# Tuning a minibinder against a RelE/ParE family toxin

The target, a type II toxin-antitoxin system RelE/ParE family toxin from Nocardiopsis: MYKVDFDDVAKEQLRELPEHLRPPLAALMDLLELQPWSGAPYNRARPDANIRVHSLGEESQCSVIYLIVDHLELVEILRIIWVD

The 93-residue starting binder: NKEEEELIDDFAIHTLKVLKKEAEDLLEAADEKDPEAIKAQRKEIRDAVEEIFEIYVNNMDEEEKKENEKDIALLKLLKDEIDDLLEKAEKKQ

Backbone model:
Amino acid sequence: MYKVDFDDVAKEQLRELPEHLRPPLAALMDLLELQPWSGAPYNRARPDANIRVHSLGEESQCSVIYLIVDHLELVEILRIIWVD
Amino acid sequence: NKEEEELIDDFAIHTLKVLKKEAEDLLEAADEKDPEAIKAQRKEIRDAVEEIFEIYVNNMDEEEKKENEKDIALLKLLKDEIDDLLEKAEKKQ
Repeated sequence: MYKVDFDDVAKEQLRELPEHLRPPLAALMDLLELQPWSGAPYNRARPDANIRVHSLGEESQCSVIYLIVDHLELVEILRIIWVD
Repeated sequence: NKEEEELIDDFAIHTLKVLKKEAEDLLEAADEKDPEAIKAQRKEIRDAVEEIFEIYVNNMDEEEKKENEKDIALLKLLKDEIDDLLEKAEKKQ
């Protein structure tokens, strides 16, 4: 089971995150603990690469970019980006 | 928030700083891990560094390289530091 941590930039974004996106983000963190590779590759030219992306919200208005450190079973959230 | 106007190099720089910390942690633990685990984690970190360069540096034209000269130099410095840390971790095992 992977540990999900936030980079300093992502922590600041988390503090500003709209309340309606917090439950979907929590659900994503649970998913990432079990299935970190479920996100799309950030770089489509490298489909197996460790930088991944998930979309949140019914209109995919929030993107979460994260790094998998597979051999530490760690997910590092790098950016949380949304459109209000 | 909108990160669309944040410079691509800022995300790249922060990602390499995360990878540098992972390389530092690997070096600190190197004598406690088996050699195959060290080899695999070194490759994982190097591949991520290469992905960042492929996305943000390798496809720049000459004008873009000049406009981003300082950030490219910082990315190369971070890559060199990561490579040095990973080499030291390999030798420590």

The site combined hydrophobic strand residues of the target (Ile51, Ile65, Leu67, Val69, Leu78, Ile81) with more polar ones, including Tyr42, Asn43, Arg46, Asn50, Asp70 and His71. The binder met it mainly through helices 1 and 2. All structures and binding outcomes here were computed, and none was measured in an assay.

Each trial was compared with the parent sequence, meaning the best design up to that point. Replacements always refer to the binder.

## Trial 1

E3Q, Q41D and E54V changed residues that touched target Ile81, His71/Leu72 and Arg46, respectively. The set was predicted to be unfavorable for binding. The variant could not be placed reliably, though losing the salt bridge from binder Glu54 to target Arg46 may have contributed.

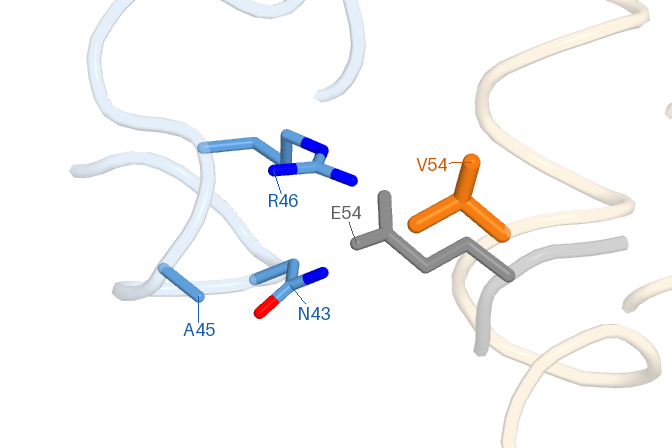
E54V beside target Asn43 and Arg46, with the old side chain gray, the new one orange and target residues blue. Here and below, any dashes link polar atoms that lie close in one sampled model; the text goes by what most predictions agree on, which may be fewer bonds.

## Trial 2

H14N, A40G and E51D altered contacts with target Val9, His71 and Asn43/Arg46/Ile51, respectively. Together they were predicted to reduce affinity. No dependable binding arrangement emerged to show why.

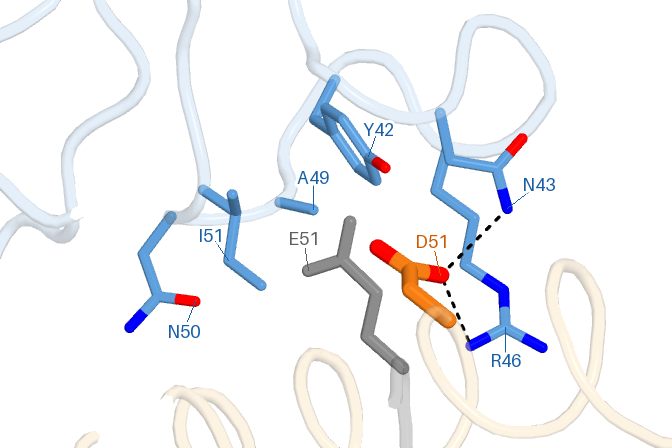
E51D near target Asn43, Arg46 and Ile51.

## Trial 3

Next came E22H, E50D and I55A. Binder Glu22 had rested on target Val69, Glu50 had grazed target Arg46, and Ile55 had lain against target Tyr42 and Asn43. This binder was modelled to bind far more strongly and became the parent sequence.

Binder His22 kept the old contact and added a hydrogen bond to target Glu76, plausibly a better partner for histidine than for another acid. Elsewhere, binder His14 gained a hydrogen bond to target Arg79, and binder Glu51 one to the target Ile51 backbone. No single replacement could be credited.

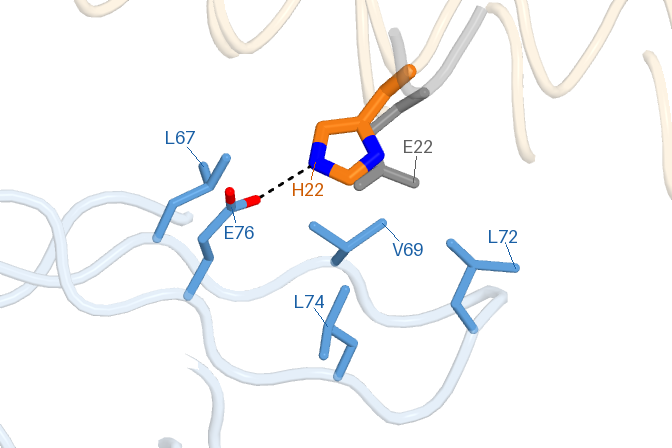
E22H near target Val69 and Glu76.

## Trial 4

E3Q, E4D, H14Y and D50R were combined. Only binder His14 had been closely engaged, touching target Val9 and hydrogen bonding to target Asp7 and Arg79. The prediction flagged a large affinity loss.

Binder Tyr14 lacked the bond to target Arg79, and binder Arg50 brought a positive charge close to target Arg46. Either could have hurt.

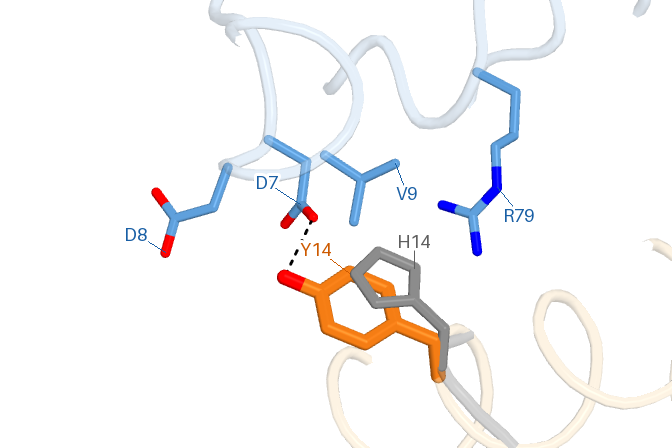
H14Y among target Asp7, Val9 and Arg79.

## Trial 5

H14L, E44L and A55P replaced that same histidine, a glutamate hydrogen bonded to target Asn50, Asp70 and His71, and an alanine skimming target Tyr42 and Asn43. Against the parent sequence, computed binding was far worse.

The complex was too uncertain to read. Leucine side chains cannot hydrogen bond, however, and proline may have distorted helix 2.

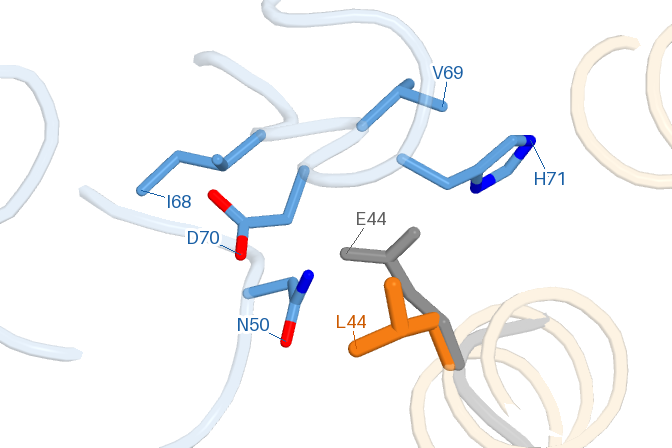
E44L laid onto the earlier design's pose, near target Asn50, Asp70 and His71.

## Trial 6

Q41I, E44D, A48G and E51S all fell in helix 2. Binder Gln41 had touched target His71, Glu44 had made the bonds just described, Ala48 had brushed target Leu67, and Glu51 had met target Asn43, Arg46, Ala49 and Ile51. The set was predicted to be favorable for binding and was carried forward.

Binder Ile41 reached target His71 and Leu72, while the backbones of binder Asp44 and Gly48 hydrogen bonded to target Asn50. The shorter Asp44 kept its bonds to target Asp70 and His71 without bringing the two acidic groups close. Reduced repulsion may have helped, though it was not isolated.

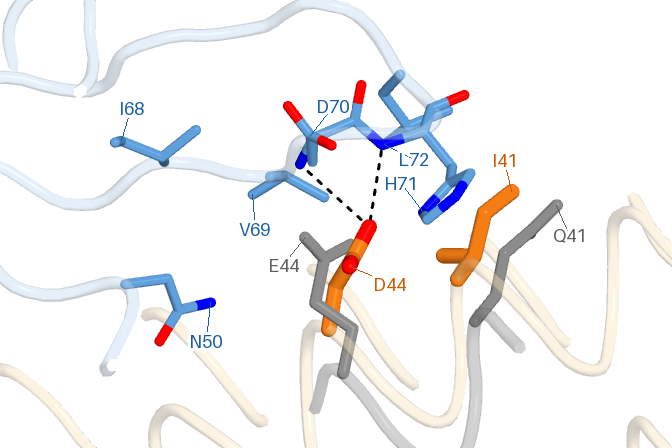
E44D and Q41I near target Asn50, Asp70, His71 and Leu72.

## Trial 7

E3V, F11Y and L19Y changed helix 1. Binder Glu3 had touched target Ile81, Leu19 had touched target Leu67, and Phe11 had nestled among target Tyr42, Ile65, Leu78 and Arg79. The replacements were predicted to reduce affinity sharply.

No trustworthy placement was found. Added hydroxyls may have suited this largely hydrophobic surface poorly.

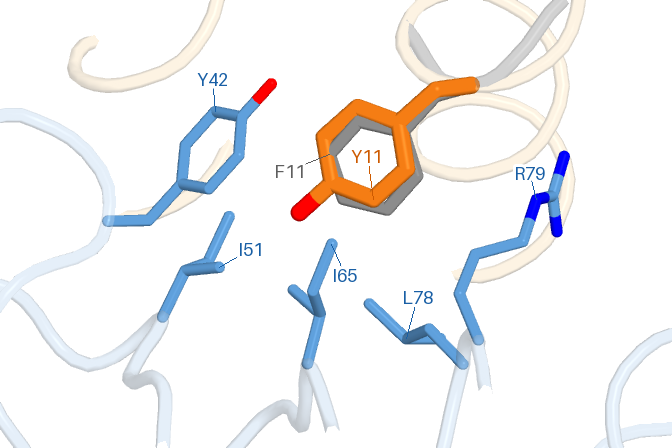
F11Y laid onto the earlier design's pose, near target Tyr42, Ile65 and Leu78.

## Trial 8

E32G, A37L and A40G followed. Of the old binder residues, only Ala40 had a steady partner, target His71. This binder was modelled to bind more strongly and became the parent sequence.

Binder Leu37 now leaned on target His71, and the binder Gly40 backbone hydrogen bonded to it, while binder Gly32 made no lasting contact. Removing a methyl group may have let the ring approach, although A40G had also been in the losing set of trial 2.

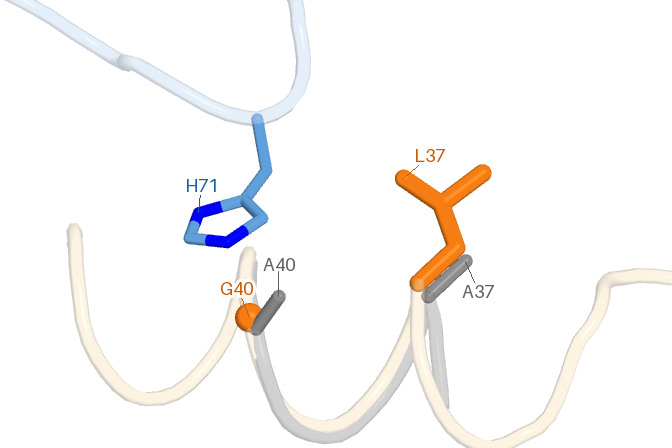
A40G and A37L around target His71.

## Trial 9

F11I, G40Y and A55T replaced the ring against target Tyr42 and Leu78, the glycine bonded to target His71, and an alanine touching target Asn43. The prediction pointed to a large affinity loss.

The binding geometry was unresolved, but both the missing ring at binder position 11 and crowding at position 40 were plausible causes.

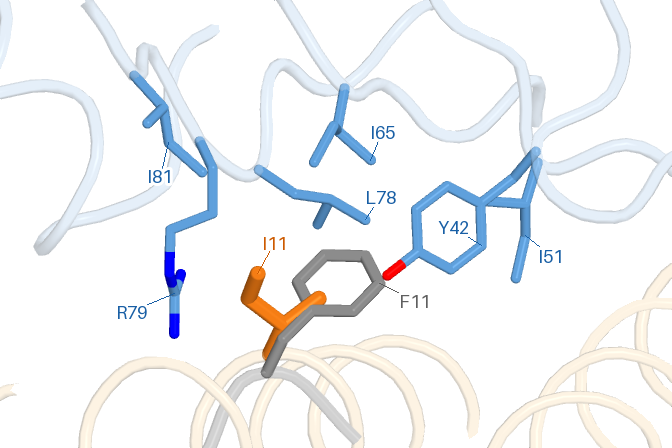
F11I among target Tyr42, Ile65, Leu78 and Arg79.

## Trial 10

L7Y, G40K and E54N changed the partners of target Ile81, His71 and Arg46, respectively. Computed binding came out far worse than for the parent sequence.

Binder Tyr7 lost its contact. Target His71 touched binder Lys40 but lost the backbone bond there and its contact with binder Leu37. Binder Asn54 offered a hydrogen bond in place of the salt bridge, probably a poorer match for arginine.

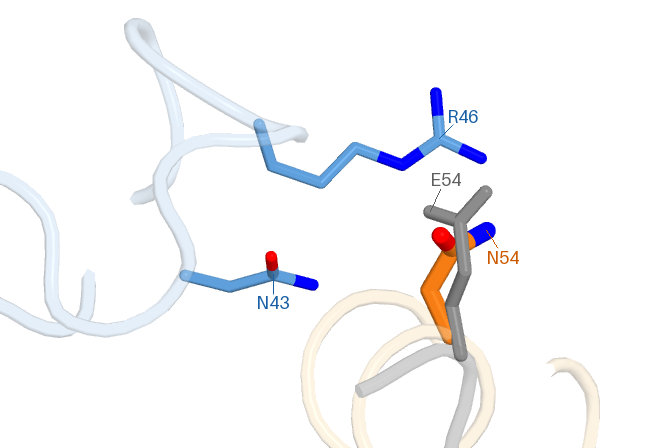
E54N beside target Asn43 and Arg46.

## Trial 11

L7E, H22R and E54D altered contacts with target Ile81, Val69/Glu76 and Arg46, respectively. They were predicted to roughly preserve affinity, and the parent sequence stayed.

Binder Glu7 had no steady partner, but Arg22 formed a salt bridge with target Glu76, and Asp54 kept the one with target Arg46. Charge pairing may have offset the lost hydrophobic contact.

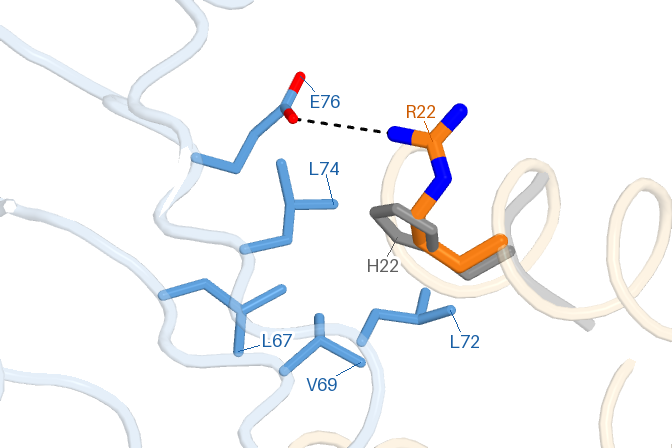
H22R near target Val69 and Glu76.

## Trial 12

D44E, D47N and E54Q replaced acids that had, respectively, bonded to target Asn50/Asp70/His71, grazed target Asn50 and paired with target Arg46. This binder was modelled to bind far more weakly.

Binder Glu44 approached the like charge of target Asp70, Gln54 could not keep the salt bridge, and Gly40 lost its bond to target His71. These costs may have added up.

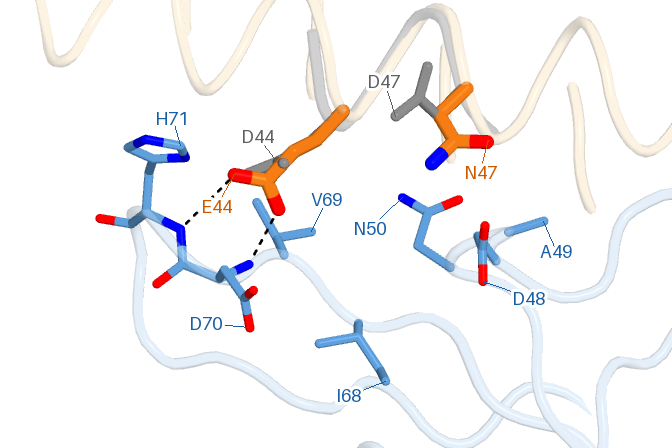
D44E and D47N near target Asn50, Asp70 and His71.

## Trial 13

H22L, D44E and S51D changed the partners of target Val69/Glu76, Asn50/Asp70/His71 and Asn43, respectively. The prediction suggested little change in affinity, and the set was not kept.

Binder Leu22 made only faint contacts, and binder Glu44 again neared target Asp70. Binder Asp51, however, gained a salt bridge with target Arg46, which may have compensated.

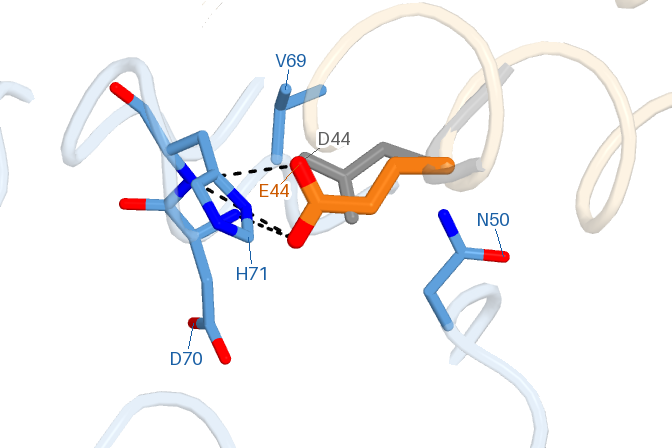
D44E among target Asn50, Val69, Asp70 and His71.

## Trial 14

F11L, V18F, H22W and D50R came together. Binder Phe11 and Val18 had shared target Leu78, His22 had bonded to target Glu76, and Asp50 had brushed target Arg46. Relative to the parent sequence, computed binding was far worse.

Binder Leu11 fell short of target Ile65, Phe18 shifted to target Leu67 and Glu76, and Trp22 lacked the histidine's hydrogen bond. Binder Arg50 again sat near target Arg46, so both poorer fit and repulsion were possible causes.

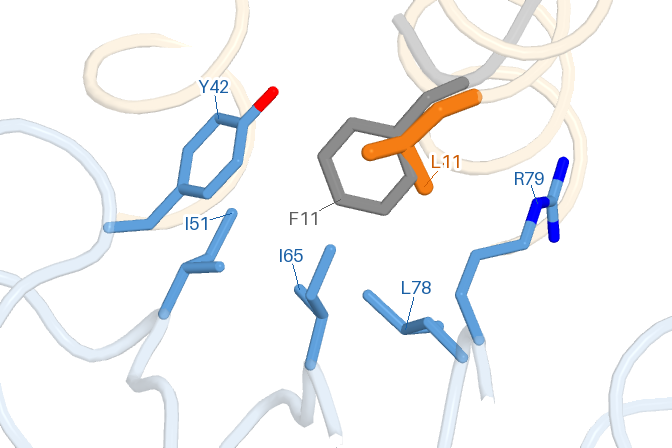
F11L near target Tyr42, Ile65 and Leu78.

## Trial 15

F11Y, H14F, L37F and D44N replaced the ring against target Ile65, a histidine bonded to target Asp7, and both a leucine and an aspartate touching target His71. The set was predicted to be strongly unfavorable for binding. Without a reliable complex, the contacts could not explain the drop.

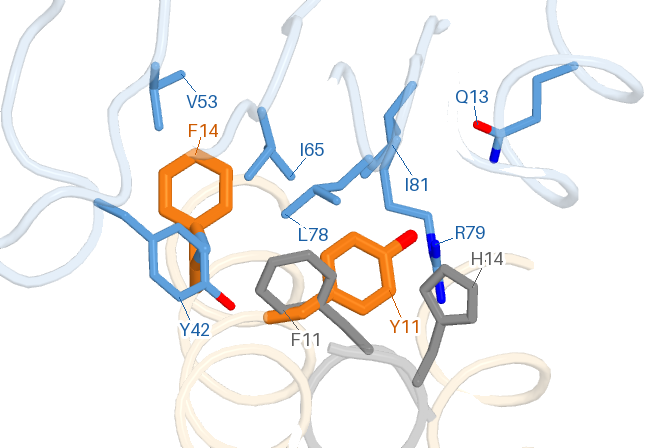
F11Y and H14F near target Tyr42, Ile65, Leu78 and Arg79.

## Trial 16

I8L, F11Y, L37D and D50N were combined. Binder Ile8 had lacked a steady partner, Phe11 had covered the patch around target Ile65, Leu37 had touched target His71, and Asp50 had skimmed target Arg46. The set was predicted to reduce affinity greatly.

Binder Tyr11 kept the same neighbors, while binder Asp37 lost hold of target His71. That loss, or the cost of burying a hydroxyl, may have been responsible.

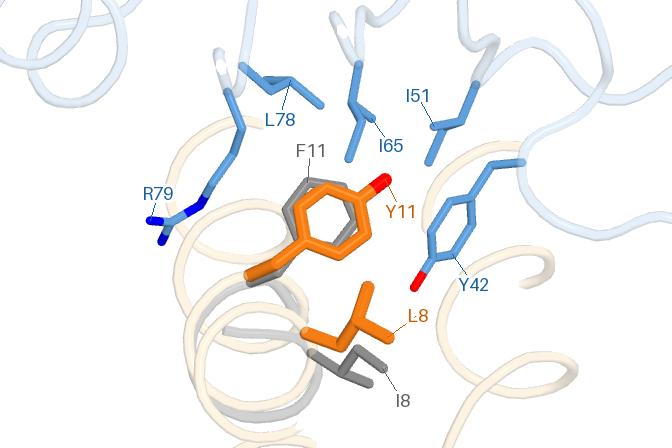
F11Y and I8L near target Tyr42, Ile65 and Leu78.

## What the predictions favored

The best design came from trial 8 and was predicted to bind far better than the start. It carried E22H, E32G, A37L, A40G, Q41I, E44D, A48G, E50D, E51S and I55A.

Its sequence: NKEEEELIDDFAIHTLKVLKKHAEDLLEAADGKDPELIKGIRKDIRDGVDSIFEAYVNNMDEEEKKENEKDIALLKLLKDEIDDLLEKAEKKQ

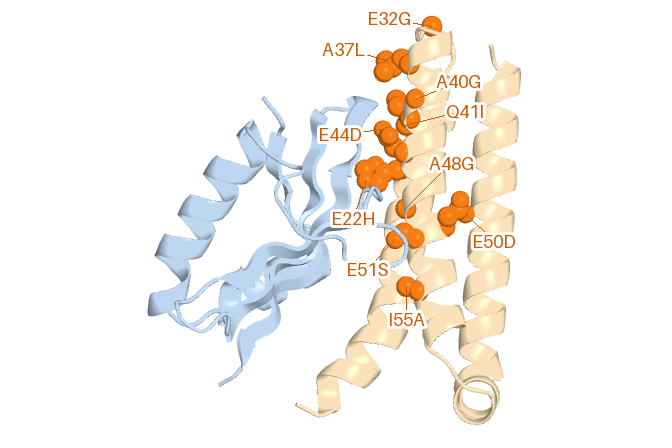
The final complex, with the target pale blue, the binder pale orange and side chains that differ from the start as orange spheres.

Because every trial mixed replacements, these preferences remained inferences. On binder helix 1, the predictions favored Phe11 against target Tyr42, Ile65, Leu78 and Arg79, with aliphatic binder residues at 18 and 19. They also favored His14 facing target Asp7, and a hydrogen bond donor at binder position 22 facing target Glu76, although leucine was tolerated there in one combination.

On binder helix 2, they favored hydrophobic Leu37 and Ile41 with tiny Gly40 around target His71, a short acid at position 44, small residues at 48 and 55, and either Glu or Asp at 54 to pair with target Arg46. The binder changes to avoid, as predicted, were replacing Phe11 (even with tyrosine) or His14, adding bulk at 40, putting arginine at 50 and removing the charge at 54.